Substitutions in a minibinder against a bacterial DUF72 protein

The target is a bacterial DUF72 domain-containing protein.

Target sequence: MLEDFLALIPDKMSCAFEFRSKSWFNKEILDLLRARGHSLCTADTDEKPAQEIISTAPWGYLRLRRSDYKEADLSQWLDRILAQNWERAFVFFKHEEEAKGPELARQFRELVDARAKSSN

Starting minibinder: MPRIIAAAESDSAAGVYVNLRLGRRPSRFTLRRVSDPSYERTVELSSDEPDGEIDVRLLQDEDGNSYYLEQEN

Modelled complex:
């Protein structure tokens, strides 16, 4: 099933996969993603906090959707992302009432910019 | 320093992800390109897994094309 779906995807298209069941997290599935350079989504929620990043591609995809991120939490996530040595990363925050998601995204981009300046 | 793209995503976001709800009965899916809807590739998928739900995020290819997947059932 998953292998057939992966065959549909053009070789030069990148996808991020988020699995809703633990049964998908095994060596065979991860190797299928790695063979095609598809990213395994890191999902962080109040109900299911992310335990670790599993890298399957030269790029990352994260859904950071907890209700209570502080600046230190965002800085820690940035550290975890940088540790993967990815070429690029997509970081999505939960879009909520009162614009919390856009504000978190802005704060995260500021942390990235500050880190880039320090690296120079 | 990797290129980092940070944004907000709504719970009902469209255009950049696909939720696959698969059962033992095959479902037909069509892959389309955002900038050229005449681009079309079709697959039938099924799953024996009791939790056959997968979220797929379709990103740009190396040429900058964006894609989406439609279920035709």
């Amino acid at each position: 099933m998953l292998e057939d779906f992966l065959a549909l995807i053009p070789d030069k298209m990148s996808c991020a996969f988020e699995f809703r069941s633990k049964s998908w997290f095994n060596k065979e599935i991860l190797d299928l993603l790695r063979a095609r350079g598809h990213s395994l989504c890191t999902a962080d929620t109040d109900e299911k906090p992310a335990q670790e990043i599993i890298s399957t591609a030269p790029w990352g995809y994260l859904r950071l959707r907890r209700s209570d991120y502080k600046e230190a939490d965002l800085s820690q996530w940035l550290d975890r992302i940088l540790a993967q040595n990815w070429e690029r990363a997509f970081v999505f925050f939960k879009h909520e009432e009162e614009a919390k998601g856009p504000e978190l995204a802005r704060q995260f981009r500021e942390l990235v910019d500050a880190r880039a300046k320090s690296s120079n | 320093m990797p290129r980092i793209i940070a944004a907000a995503e709504s719970d009902s976001a469209a255009g950049v992800y696909v939720n696959l709800r698969l059962g033992r009965r095959p479902s037909r899916f069509t892959l389309r390109r955002v900038s050229d809807p005449s681009y079309e590739r079709t697959v039938e998928l099924s799953s024996d897994e009791p939790d056959g739900e997968i979220d797929v995020r379709l990103l740009q290819d190396e040429d900058g094309n964006s894609y989406y997947l439609e279920q035709e059932n």

All structures and effects on binding described here are computed predictions, not measurements.

The p.Ala8Met variant is set against the starting design, and its predicted binding is far superior. Binder position 8, in the first strand, meets target Gly101 and Pro102 with either side chain. Nearby, binder Glu9 gains contact with target Arg65 and binder Ala13 with target Phe92, while the hydrogen bond to target Tyr61 passes from binder Arg57 to the backbone of Ala14. Methionine plausibly covers this helix surface more fully and settles the following loop. Met8 is carried forward in the running best.

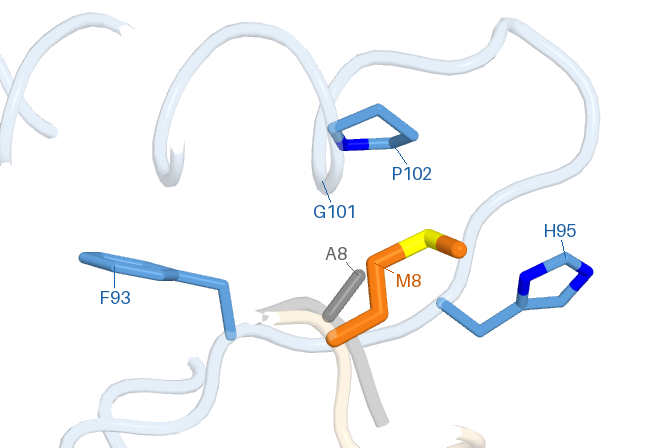
The p.Ala8Met substitution beside target Phe93, His95, Gly101 and Pro102, with the old side chain gray, the new one orange and target residues blue. These views use one predicted model apiece and draw its polar contacts as dashes; the text goes by what most predictions agree on, which may be fewer bonds.

For the variant combining p.Met8Trp, p.Leu31Gly, p.Asp51Pro and p.Asp55Leu, predicted affinity relative to the running best falls sharply. The binder cannot be placed reliably. The substitutions remove the side chain that meets target Leu8 and Pro10 (binder Leu31), a hydrogen bond to target Ser21 (Asp51) and a salt bridge to target Arg20 (Asp55). Any of these, or the bulk of Trp8, could be responsible.

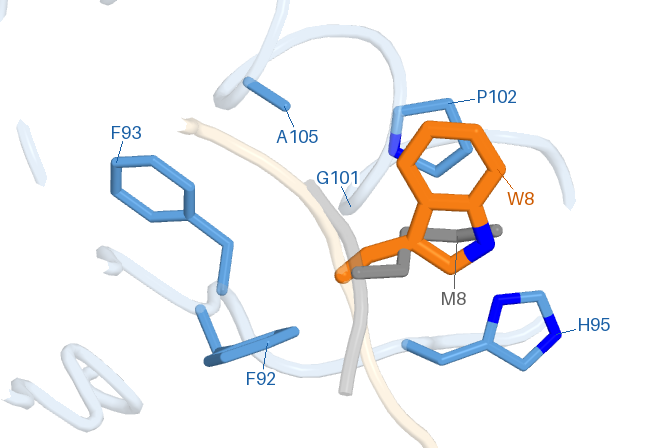
The p.Met8Trp substitution near target Phe93, His95, Gly101 and Pro102.

As for p.Pro2Asn, p.Ala7Leu, p.Asn19Leu and p.Glu53Lys together, the binder is modelled as binding much worse. No dependable complex emerges. In the running best, binder Ala7 pairs its backbone with target Val91 and Phe93 and lies against Phe92, where leucine may not fit. Binder Lys53 also turns a salt bridge with target Arg20 into a possible repulsion. Neither effect is isolated.

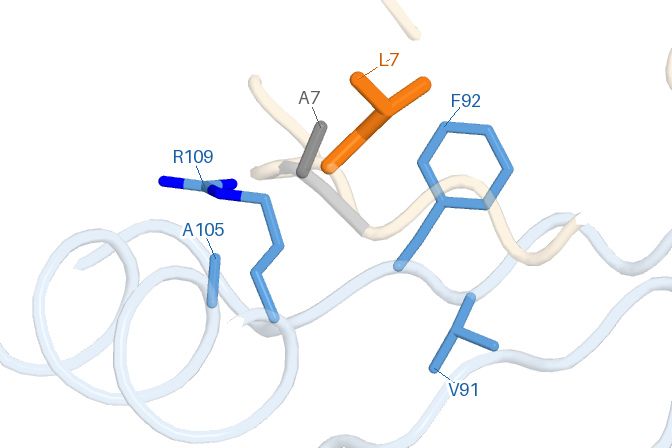
The p.Ala7Leu substitution near target Val91, Phe92, Ala105 and Arg109.

The computed binding call for p.Tyr67Arg is a large loss. Binder Tyr67, in the sixth strand, rests on target Pro10 and Met13, and with arginine the binder's position becomes uncertain. A charged, flexible side chain is probably a poor cover for this nonpolar patch.

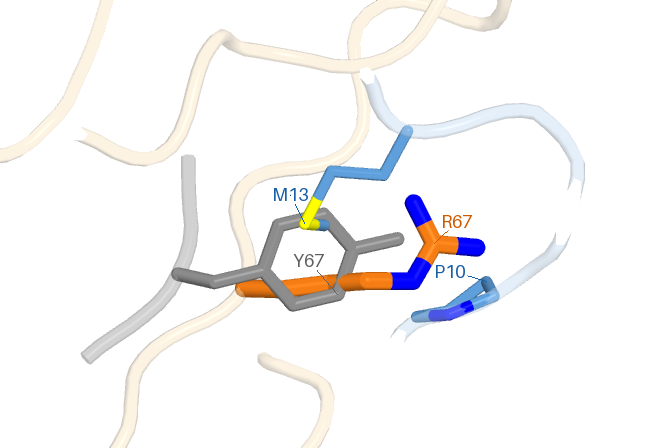
The p.Tyr67Arg substitution near target Pro10 and Met13.

The variant with p.Met8Pro, p.Asp51Pro, p.Val56Ile and p.Glu62Asp is set against the running best, and its predicted binding is far inferior. Binder Pro8 still meets target Gly101 and Pro102, and Ile56 keeps valine's hydrophobic partners. However, binder Pro51 gives up the hydrogen bonds to target Ser21 and Trp24, and Asp62 holds target Lys12 only through the backbone. Proline is also poorly suited to a strand, so several causes are possible.

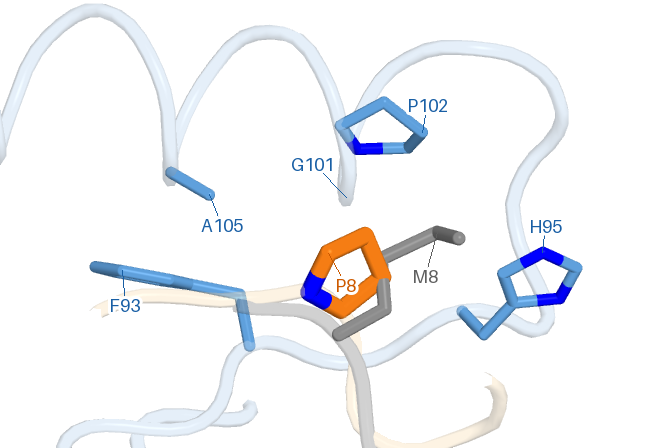
The p.Met8Pro substitution near target Phe93, His95, Gly101 and Pro102.

For the variant with p.Arg3Trp, p.Met8Phe, p.Ser46Met and p.Asp55His, expected affinity drops steeply. Binder Trp3 preserves backbone pairing with target Glu87 and Ala89, Met46 stays peripheral, and Phe8 adds contact with target His95. Binder His55 loses the salt bridge to target Arg20, and binder Glu9 leaves target Arg65. These losses may contribute, although no substitution can be singled out.

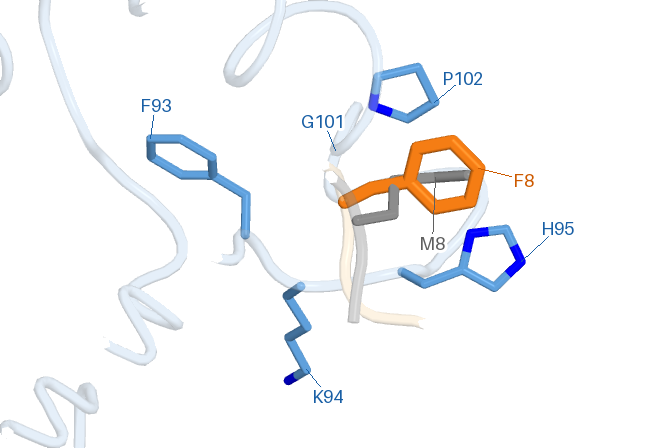
The p.Met8Phe substitution near target Lys94, His95, Gly101 and Pro102.

As for p.Ala14Val, p.Leu20Phe, p.Thr42Asn and p.Leu59Gln, the binder ends up with much worse predicted binding. Its placement is unreliable. Binder Leu59 had nestled against target Trp59, Tyr61 and Phe90, an aromatic cluster that should suit a polar amide less well. Larger side chains at binder positions 14 and 20 might also crowd target Phe92 and Phe5, respectively.

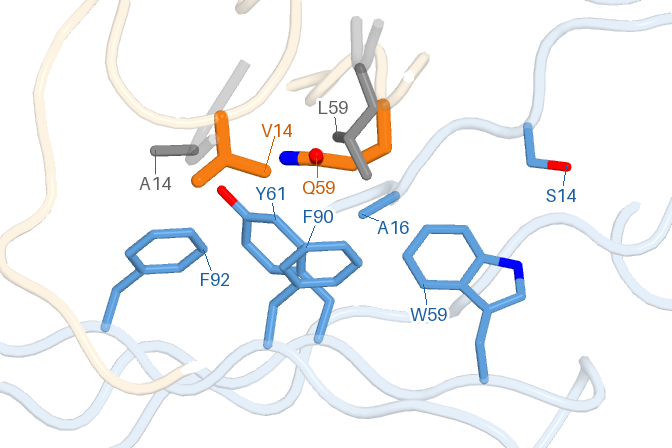
The p.Leu59Gln and p.Ala14Val substitutions near target Trp59, Tyr61, Phe90 and Phe92.

The predicted binding call for p.Pro2Lys is a heavy loss. Binder Pro2 touches target Leu82 and Glu87 just ahead of the first strand. Although lysine could in principle pair with that glutamate, no convincing complex forms. Proline's compact, rigid ring may help position the start of the strand.

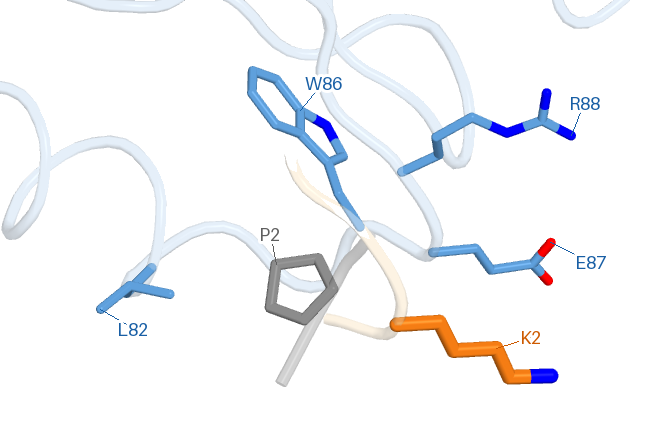
The p.Pro2Lys substitution near target Leu82, Trp86, Glu87 and Arg88.

The p.Glu62Phe variant is compared with the running best, and its modelled binding is far inferior. Binder Glu62, in a loop, lies along target Lys12 and shares a backbone hydrogen bond with it. Phenylalanine leaves the docking unresolved, perhaps because it puts a hydrophobic ring where an acid complements the lysine.

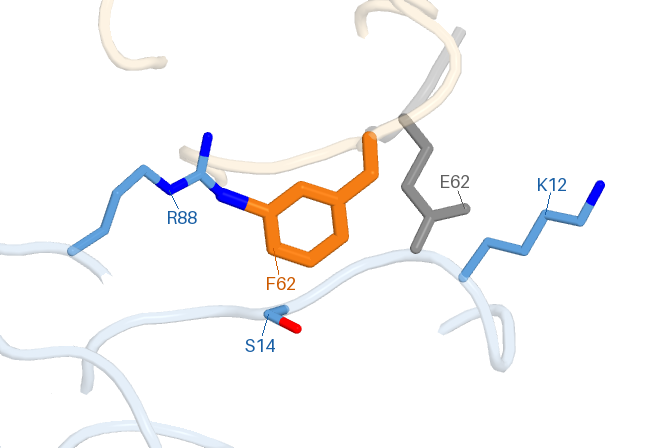
The p.Glu62Phe substitution near target Lys12, Ser14 and Arg88.

For the p.Met8Val variant, predicted affinity falls a long way. Binder Val8 still reaches target Gly101 and Pro102 and also touches His95, so its own contacts do not explain the result. Around it, binder Glu9 shifts from lying against target Arg65 to Arg63, and binder Ala14 loses its hydrogen bond to target Tyr61. Both lost contacts had arrived with methionine, suggesting that position 8 influences how the next loop sits.

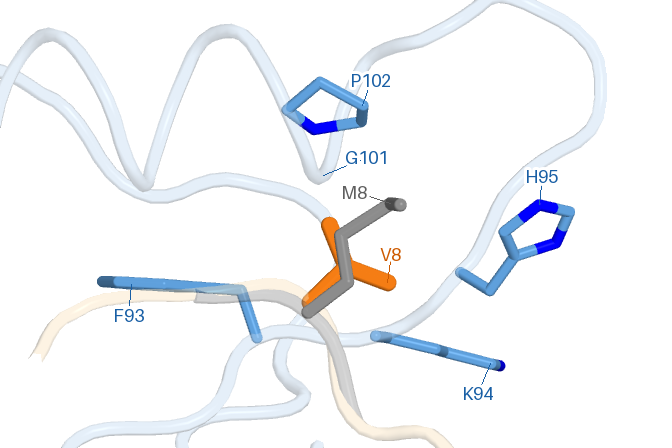
The p.Met8Val substitution near target Phe93, His95, Gly101 and Pro102.

As for p.Tyr67Met, the binder is expected to bind much worse. Binder Met67 keeps target Met13 but loses Pro10. Binder Glu62 gains a salt bridge to target Lys12, while binder residues 9, 13 and 14 lose contacts with target Arg65, Phe92 and Tyr61. Taken with the arginine result, this suggests that a broad ring suits the patch better than a flexible chain.

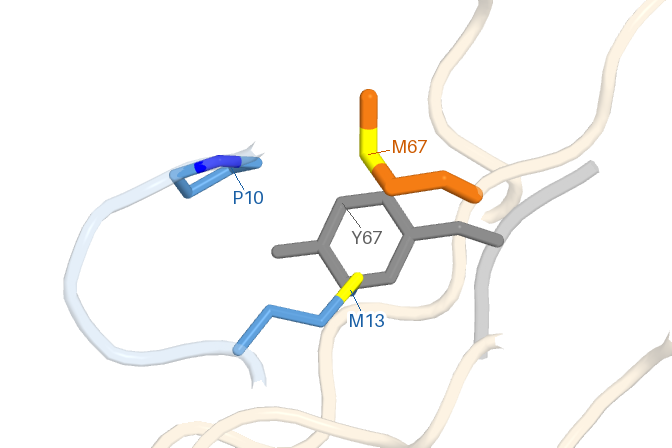
The p.Tyr67Met substitution near target Pro10 and Met13.

The computed binding call for p.Ala13Arg, p.Glu49Ser, p.Glu53Asp and p.Ile54Tyr together is a gain. In the fifth strand, binder Tyr54 retains isoleucine's contacts with target Phe19 and Trp24 and exchanges Met1 for Leu2 and Phe17. The other changes loosen contacts: binder Arg13 only grazes target Phe90 and Phe92, Ser49 has no lasting partner, and Asp53 lacks the salt bridge to target Arg20. A ring filling the aromatic pocket is a plausible explanation, but Tyr54 is not tested alone. All four substitutions join Met8 in the running best.

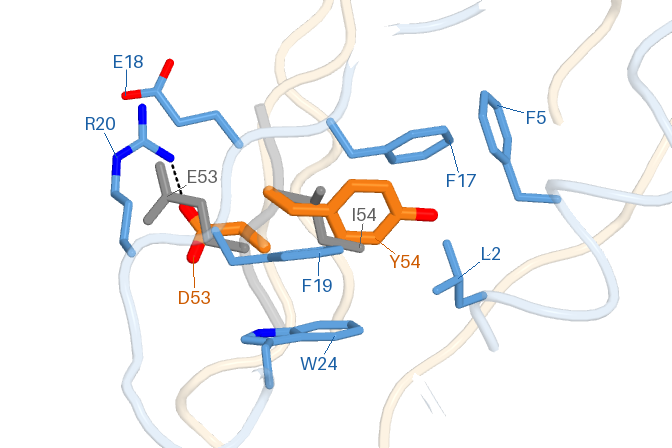
The p.Ile54Tyr and p.Glu53Asp substitutions near target Leu2, Phe17, Phe19, Arg20 and Trp24.

The variant with p.Met8Val, p.Glu9Leu, p.Tyr54Phe and p.Asp55Pro is set against this new running best, and its predicted binding is far inferior. No trustworthy arrangement is found. Binder Leu9 cannot make glutamate's salt bridges to target Arg63 and Arg65, and Pro55 lacks the amide hydrogen used in strand pairing, here opposite target Glu18. With Val8 already unfavorable alone, little can be inferred about Phe54.

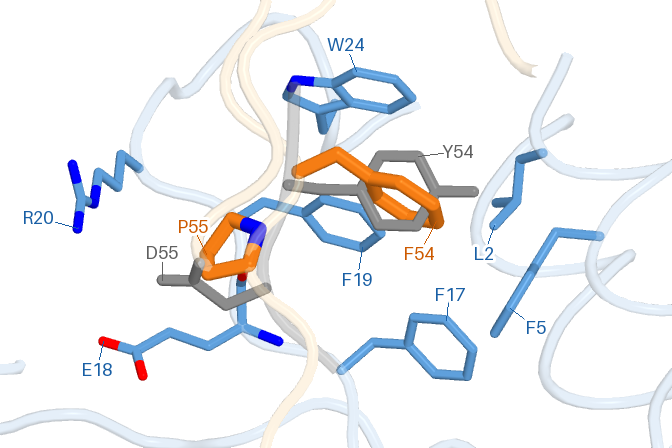
The p.Tyr54Phe and p.Asp55Pro substitutions near target Phe17, Glu18, Phe19, Arg20 and Trp24.

For the p.Arg57Glu variant, modelled affinity declines sharply. Binder Arg57 forms a salt bridge with target Glu18 despite lying close to the positive Arg63. Glutamate keeps the backbone pairing with target Ala16 and adds a hydrogen bond to Tyr61, but loses the bridge. Binder Ala14 also parts from target Tyr61 and Phe92, and Leu59 from Phe90. Complementing Glu18 appears to matter more than avoiding Arg63.

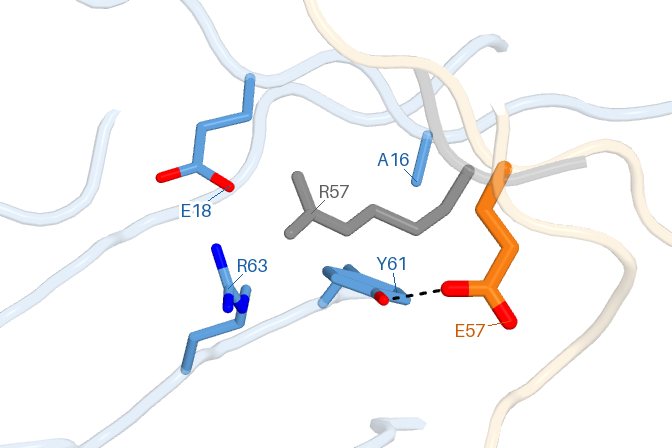
The p.Arg57Glu substitution near target Ala16, Glu18, Tyr61 and Arg63.

As for p.Asp61Tyr, the binder comes out with much weaker predicted binding. Binder Asp61 sits in a loop against target Lys12 and Met13, and with tyrosine the complex is poorly defined. As at position 62, an aromatic ring may be a poor replacement for an acid beside this lysine.

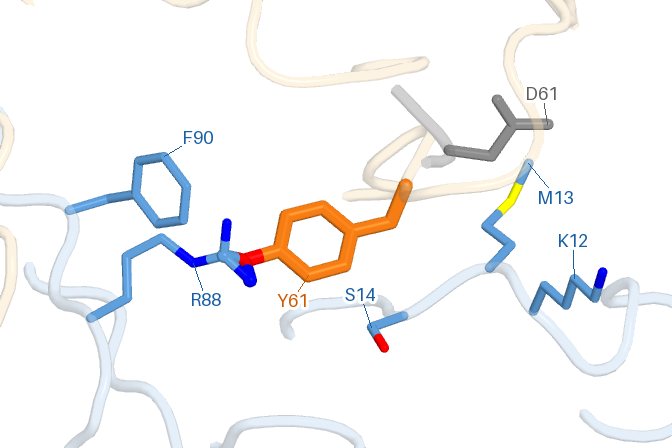
The p.Asp61Tyr substitution near target Lys12, Met13 and Ser14.

The predicted binding call for p.Ile4Lys, p.Met8Asp, p.Tyr17Phe and p.Tyr67Val together is a large loss. The binder finds no assured position. Charges replace the nonpolar binder side chains facing target Val112 (Ile4) and Gly101 and Pro102 (Met8), and the ring over target Pro10 and Met13 disappears. Each could be costly, but their shares are unknown.

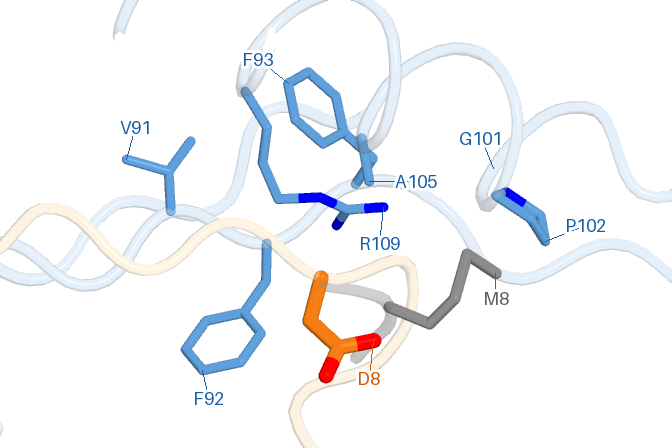
The p.Met8Asp substitution near target Phe93, Gly101, Pro102 and Ala105.

The variant with p.Val43Ile, p.Leu45Val, p.Val56Pro and p.Leu59Thr is weighed against the running best, and its computed binding is far inferior. The modelled placement is doubtful. Binder Val56 had contacted target Phe5, Cys15 and Phe17, and proline could distort the fifth strand there. Binder Thr59 offers the aromatic cluster less nonpolar surface, while the changes at 43 and 45 reshape the face toward target Asp4, Phe5 and Leu8. The causes cannot be separated.

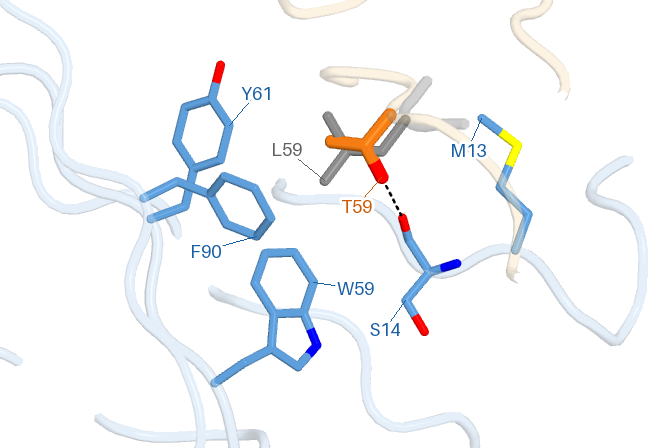
The p.Leu59Thr substitution near target Ser14, Trp59, Tyr61 and Phe90.

For the variant with p.Met1Phe, p.Arg13Leu, p.Leu45Gln and p.Leu59Phe, predicted affinity falls steeply. There is no credible complex to inspect. Rigid rings replace binder Met1, which lies among target Leu82, Val112, Arg115 and Ala116, and binder Leu59 at the aromatic cluster. Binder Gln45 also brings a polar group toward target Phe5. Crowding or lost hydrophobic contact could be at work.

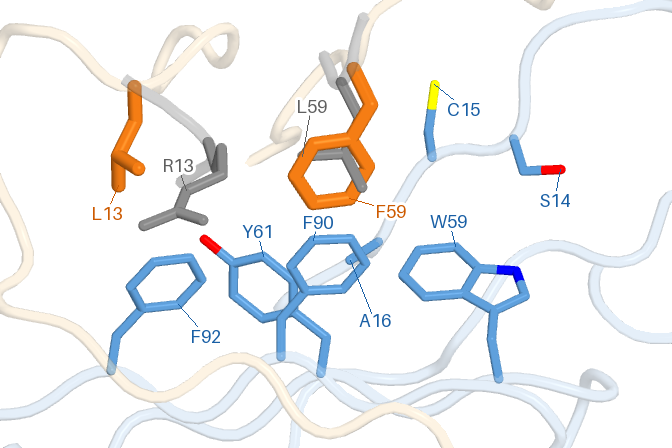
The p.Leu59Phe and p.Arg13Leu substitutions near target Trp59, Tyr61, Phe90 and Phe92.

The best design overall carries p.Ala8Met, p.Ala13Arg, p.Glu49Ser, p.Glu53Asp and p.Ile54Tyr. It is predicted to bind far better than the start, with a confidently modelled interface.

Final sequence: MPRIIAAMESDSRAGVYVNLRLGRRPSRFTLRRVSDPSYERTVELSSDSPDGDYDVRLLQDEDGNSYYLEQEN

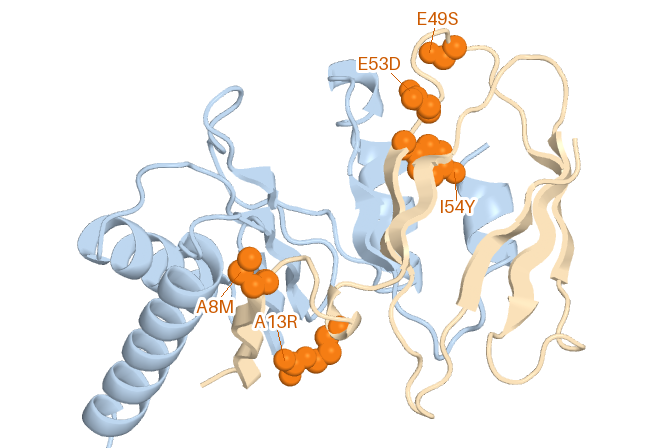
The whole final complex, with the target pale blue, the binder pale orange and side chains that differ from the start shown as orange spheres.

The predictions favor a binder that pairs its backbone with the target's strand edges: binder residues 3 to 9 along target Glu87 to Phe93, and binder residues 55 to 59 along target Glu18 to Ser14. Around this frame, single substitutions support the long, flexible methionine at binder position 8 over alanine or valine, proline at 2, and tyrosine at 67 over target Pro10 and Met13. They also support a positive side chain at binder position 57 for target Glu18, and acids at 61 and 62 beside target Lys12.

Combined variants give less certain support for tyrosine at binder position 54 among target Phe17, Phe19 and Trp24, leucine at 59 against the aromatic cluster, and acids at 9 and 55 facing the target's arginines. The predictions argue against reversing the charge at 57, placing aromatic rings at 61 or 62, or covering nonpolar patches with charges. More tentatively, they discourage proline within the paired strands.